# Mutating a minibinder against a prevent-host-death antitoxin

The target is a prevent-host-death protein from Actinomycetes, the antitoxin of a toxin–antitoxin system. All structures and outcomes here are computed rather than measured, with each effect obtained by comparing predicted interfaces.

Target sequence, possibly a single domain: MATVRHFDTFTSARNNFRGVLDAARKGVVTTVTRDKERFVVVSADALREQLRRLLPSQAVVVSEGGGWAAFIPGVPVHGDADSFDDAIGDLIDALRDYADDWNDRLHSAPNHGQHHSLVELVELSDDEQLREWLVGRTDAVTDTAGALART

Starting design, a 91-residue minibinder: SEKSRALSRGLPILFYEQVGDDDEYSFNLFKRAKKIEFTDDPKEIDKILQDIIDYIKENGIELDEEKIQNTLKALKPIEAKGVEEFLKRYR

In the starting design, the first helix lays Ile13 and Tyr16 against target Pro76 and His112, while binder Arg9 forms a salt bridge with target Asp97. The second helix gathers Phe27, Phe30, Lys31 and Lys34 around target His78. Farther along the binder, the stretch from Asn70 to Glu79 runs past target Asp101, Arg105 and Pro110. This design is the first incumbent, the best so far, on which mutations are made and against which they are judged.

Design 1. E79T is predicted to bind far worse. Binder Glu79 sits in the fifth helix near target Asp101, so a neutral threonine might be expected to relieve repulsion. Yet the variant cannot be placed reliably on the target, and the contacts do not explain why.

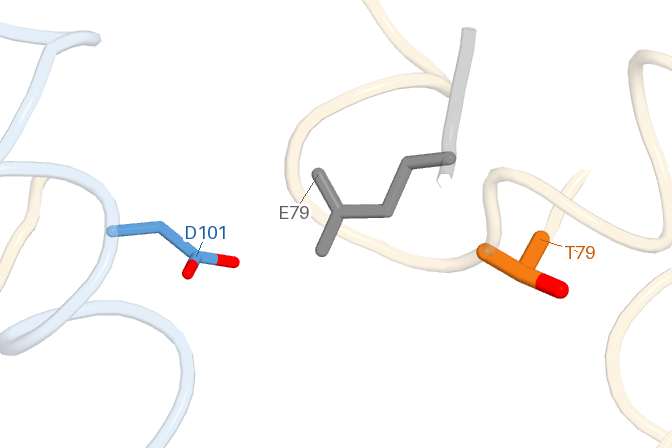
E79T is overlaid on the incumbent's pose near target Asp101, with the old side chain gray, the new one orange and target residues blue. The close-ups each come from a single predicted structure, whose polar contacts are dashed; the text goes by what most predictions agree on, which may be fewer bonds.

Design 2. With A74T, predicted binding is reduced. Binder Ala74, in the fourth helix, only grazes target Arg105, Leu106 and Ala109. Threonine branches close to the backbone and may suit this helical site poorly, although its contacts are too uncertain to read.

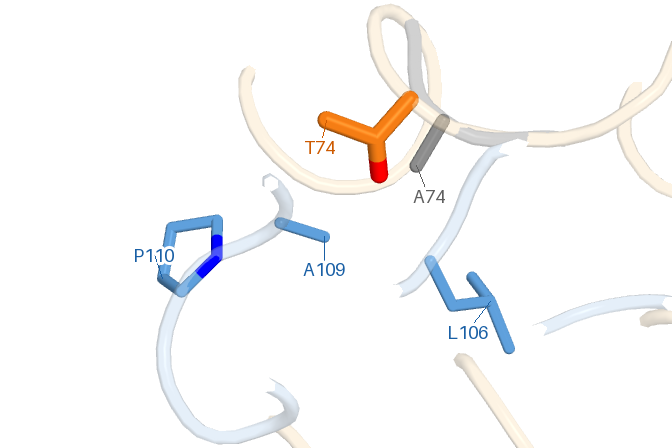
A74T is overlaid on the incumbent's pose beside target Leu106, Ala109 and Pro110.

Design 3. The predicted effect of E79F is negative. An aromatic ring replaces the binder's acid near target Asp101, and no dependable complex emerges. Again, removing an apparent charge conflict brings no benefit.

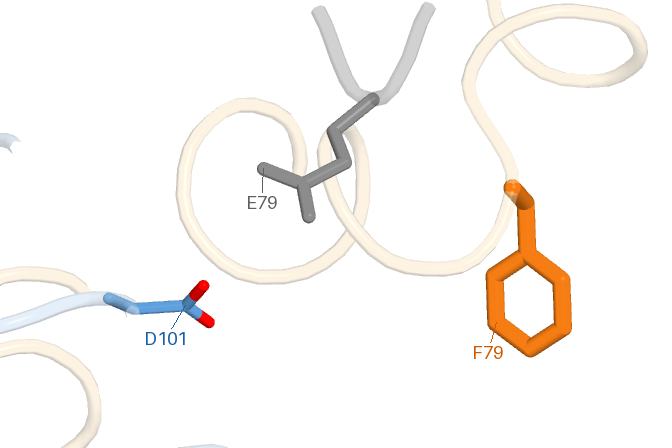
E79F appears on the incumbent's pose next to target Asp101.

Design 4. K76W is predicted to be harmful. Lys76, in a binder loop, forms a salt bridge with target Asp101. The variant's placement is unresolved, but tryptophan cannot supply a positive charge, which plausibly accounts for the loss.

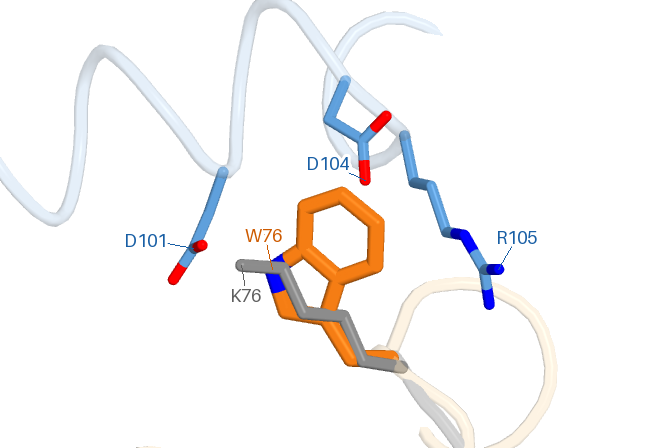
K76W is superimposed on the incumbent's pose with target Asp101, Asp104 and Arg105.

Design 5. For E17L+L75M, predicted binding is sharply reduced. Glu17, in the binder's first helix, hydrogen-bonds to target Asn111 and His112, which a leucine side chain cannot do. Binder Leu75, in a loop, bonds to target Arg105 through its backbone, as methionine could in principle. That makes E17L the likelier cause, but the mutations come together and yield no trustworthy pose.

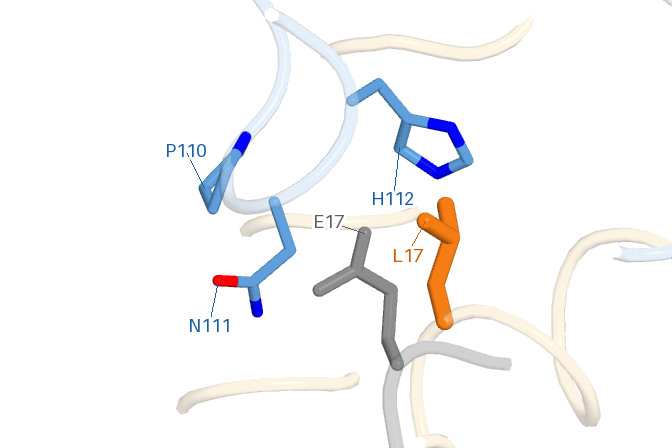
E17L is drawn on the incumbent's pose with target Pro110, Asn111 and His112.

Design 6. R9N+K31T has a strongly negative predicted effect. Binder Arg9 pairs with target Asp97, while binder Lys31 pairs with target Glu64 and leans on His78. Shorter, neutral residues cannot make these salt bridges, and the docking becomes uncertain. This design alone cannot apportion the damage.

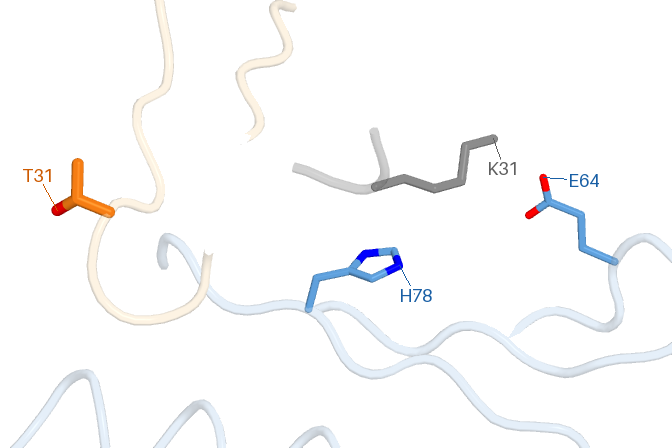
K31T is overlaid on the incumbent's pose near target Glu64 and His78.

Design 7. E79I is predicted to be very harmful. Isoleucine, like threonine and phenylalanine, removes the charge near target Asp101 and leaves the binder without a clear placement. Glu79 may support the binder's own helix or fold, a role that interface contacts would not reveal.

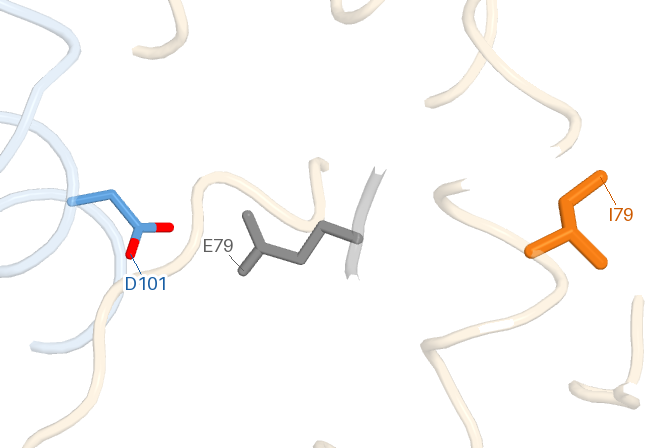
E79I is shown on the incumbent's pose beside target Asp101.

Design 8. F30D is predicted to bind much worse. Phe30, in the binder's second helix, rests against target Pro76 and His78. The new contacts are uncertain, but aspartate probably both removes a broad packing surface and puts a charge where shedding water is costly.

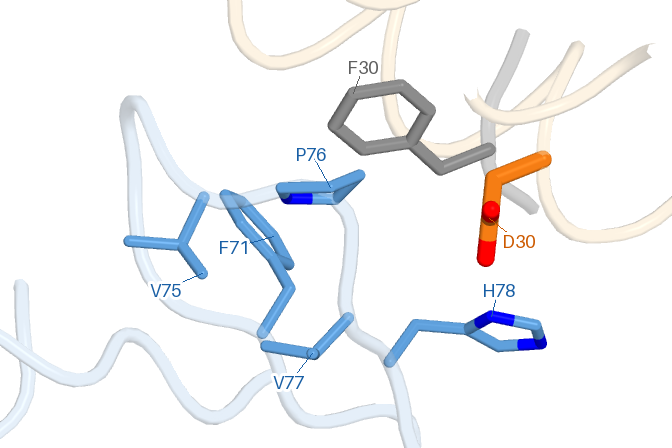
F30D is shown with target Phe71, Val75, Pro76, Val77 and His78.

Design 9. With K31T alone, predicted binding is reduced. No reliable pose results, and threonine lacks the charge and reach that let binder Lys31 engage target Glu64 and His78. The drop is smaller than in design 6, suggesting that R9N adds its own cost there.

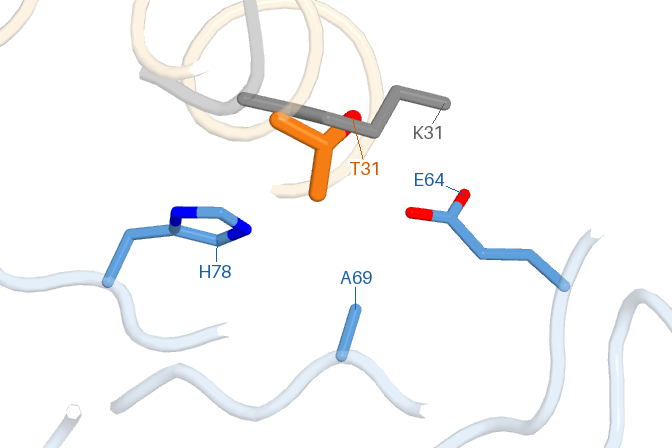
K31T is shown with target Glu64, Ala69 and His78.

Design 10. A74R has a negative predicted effect. A long, positive side chain replaces the binder's small alanine beside target Arg105, Leu106 and Ala109. Repulsion from Arg105 is one possible reason, though the modelled complex is too doubtful to confirm it.

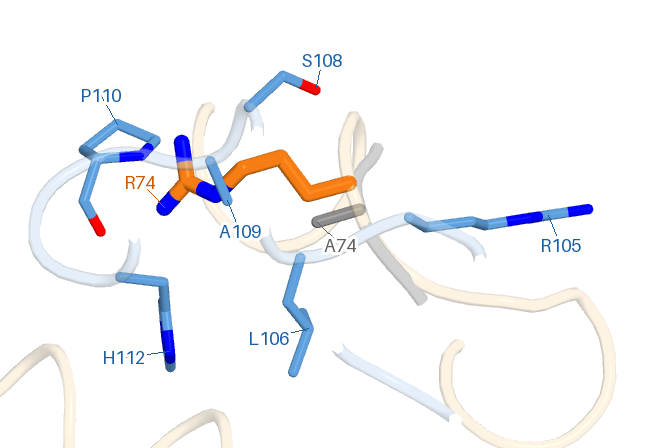
A74R is laid onto the incumbent's pose among target Arg105, Leu106, Ser108, Ala109, Pro110 and His112.

Design 11. Predicted binding is greatly reduced by E17K. Binder Glu17 can accept hydrogen bonds from target Asn111 and His112, whereas lysine's side chain only donates them and reverses the charge. The variant finds no convincing position, consistent with this site preferring an acid.

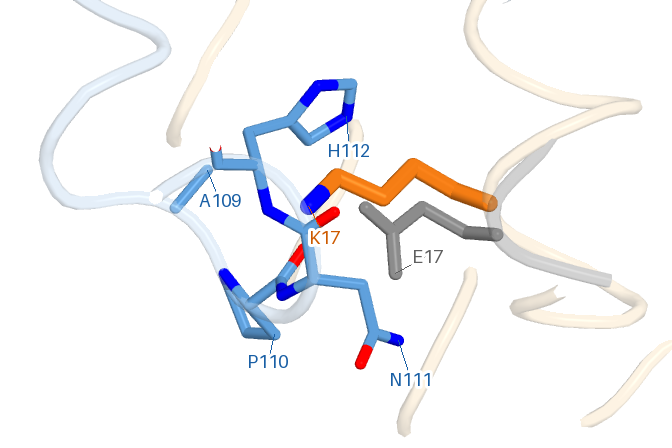
E17K is overlaid on the incumbent's pose beside target Ala109, Pro110, Asn111 and His112.

Design 12. E17D is predicted to bind far better, and it becomes the incumbent. Binder Asp17 keeps the acid on a shorter side chain, retaining the hydrogen bond to target His112 but not to Asn111. Elsewhere, binder Arg9 and Lys76 gain salt bridges to target Asp100, and Lys76 also meets target Asp104, while binder Asn70 leaves target Pro110. The shorter reach may let the whole binder settle more favorably against the target's acidic helix.

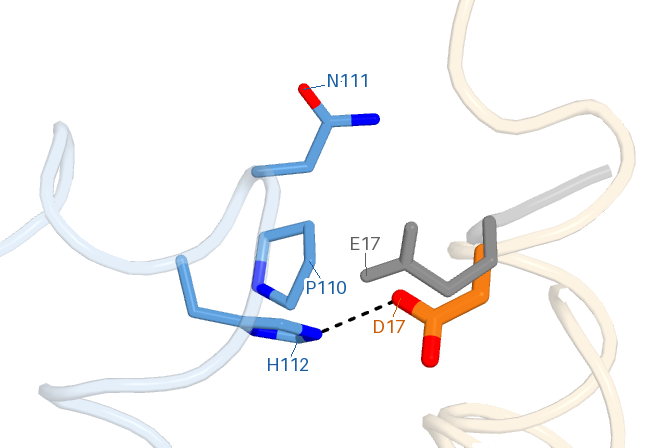
E17D is shown with target Pro110, Asn111 and His112.

Design 13. A74Y is predicted to be helpful and joins E17D in the incumbent. Where alanine only brushes the surface, binder Tyr74 lies against target Ser108 and Ala109. Binder Phe30 also gains contact with target Phe71. A flat ring may cover this patch better than threonine or arginine, although those were tested before Asp17 was present.

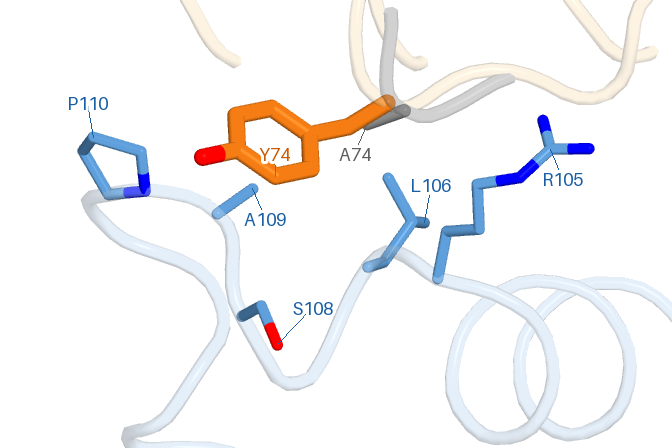
A74Y is shown among target Arg105, Leu106, Ser108, Ala109 and Pro110.

Design 14. The predicted effect of D17I+F27P is strongly negative. Isoleucine cannot keep binder Asp17's hydrogen bond to target His112. Proline removes the ring that binder Phe27 sets against target Ala69, Phe71 and His78, and may also distort the second helix. Either mutation could explain why no credible complex forms in the model.

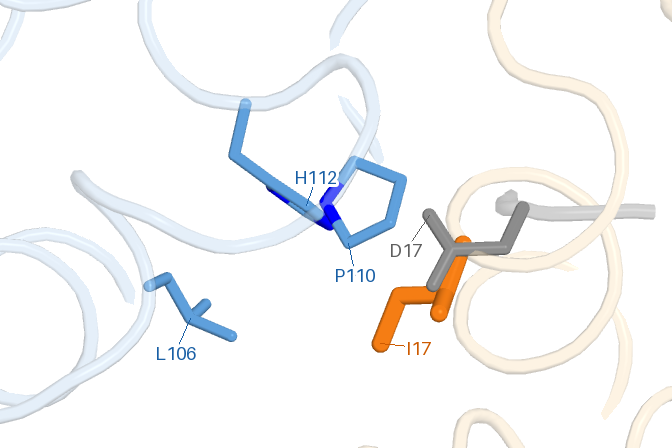
D17I is shown with target Leu106, Pro110 and His112.

Design 15. R9S+F27Y is predicted to bind far worse. In the incumbent, binder Arg9 touches target Asp97 and forms salt bridges with Asp100 and Asp101, whereas serine makes no lasting contact. Binder Tyr27 stays on target Phe71 and gains a hydrogen bond to Glu64, but gives up Ala69 and His78. Binder Pro12 and Ile13 both lose target Pro76, and Ile13 also loses target Tyr98. New contacts from binder Tyr74 to target Leu106 and binder Lys76 to target Arg105 do not compensate. The first helix seems to loosen its hold, though neither mutation can be blamed alone.

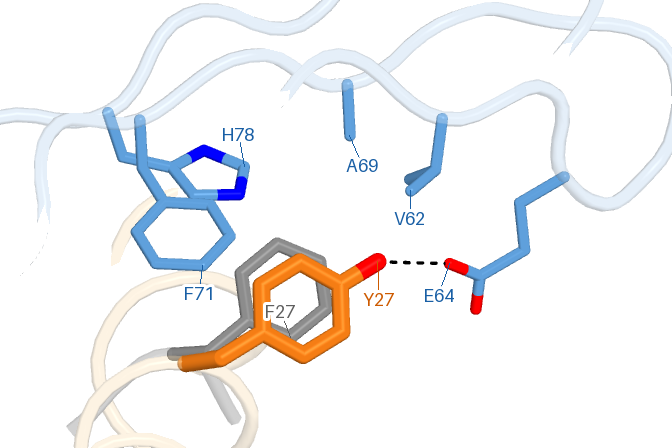
F27Y is shown with target Val62, Glu64, Ala69, Phe71 and His78.

Design 16. With P12I+D23E, predicted binding is improved, and both mutations enter the incumbent. Binder Ile12 contacts target Pro76 as proline did, and may make the first helix more regular. In the second helix, binder Asp23 only skims target Phe71, Pro73 and Gly74, while the longer Glu23 settles against Pro73. Binder Arg5 gains a salt bridge to target Asp97, although binder Arg9 loses those to target Asp100 and Asp101, and binder Phe30 loses target Phe71. The gain cannot be assigned to either mutation alone.

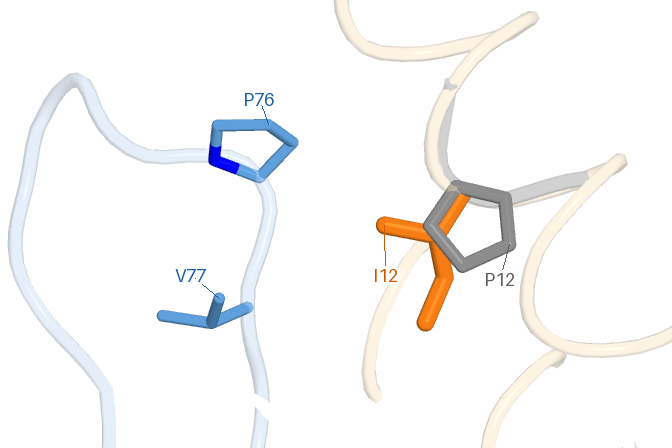
P12I is shown beside target Pro76 and Val77.

Design 17. E23L+Y74F leaves predicted binding essentially unchanged, so the incumbent stays. Binder Leu23 keeps contact with target Pro73 and adds Leu148, while binder Phe74 covers target Arg105, Ser108 and Ala109 just as tyrosine does. The salt bridge from binder Arg5 to target Asp97 disappears. The charge at position 23 and the hydroxyl at 74 may be dispensable, though opposing effects could also cancel.

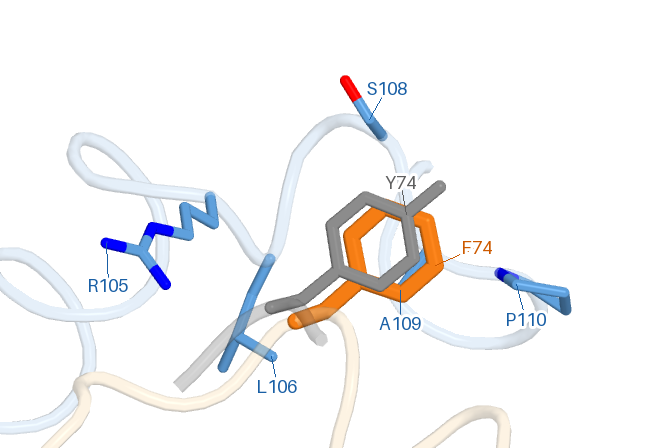
Y74F is shown among target Arg105, Leu106, Ser108, Ala109 and Pro110.

The best overall is design 16, which carries P12I+E17D+D23E+A74Y and is predicted to bind far better than the start, with a confidently modelled interface.

Final sequence: SEKSRALSRGLIILFYDQVGDDEEYSFNLFKRAKKIEFTDDPKEIDKILQDIIDYIKENGIELDEEKIQNTLKYLKPIEAKGVEEFLKRYR

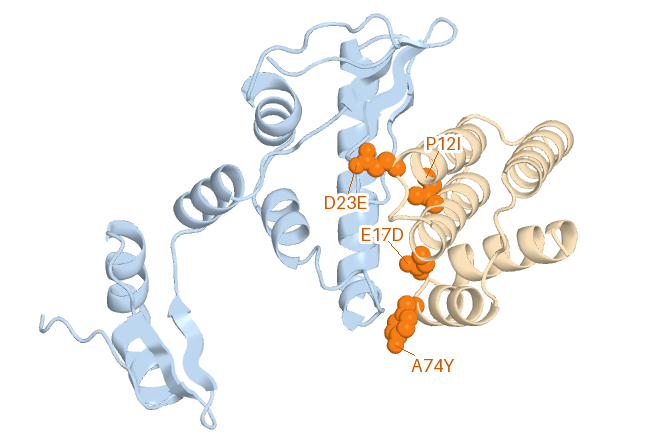
The final complex shows the target in pale blue and the binder in pale orange, with side chains that differ from the start as orange spheres.

For this target, the predictions favor a short acid at binder position 17, hydrogen-bonded to target His112, and an aromatic ring at 74 over target Arg105, Ser108 and Ala109. They also favor binder Ile12 and Glu23 as a pair, against target Pro76 and Pro73. The modelled core places binder Ile13, Tyr16, Phe27 and Phe30 around target Pro76 and His78, although only Phe30 is tested alone. Around that core, long positive side chains at binder positions 9, 31 and 76 suit target Asp97, Glu64 and Asp101, respectively.

The predictions disfavor neutralizing those positive binder residues, or placing aspartate at 30, lysine at 17, or threonine or arginine at 74. Hydrophobic residues at 17 and substitutions at 27 are also suspect, though seen only in paired mutations. Binder Glu79 is worth keeping despite its nearness to target Asp101, since every replacement tried is predicted to bind worse.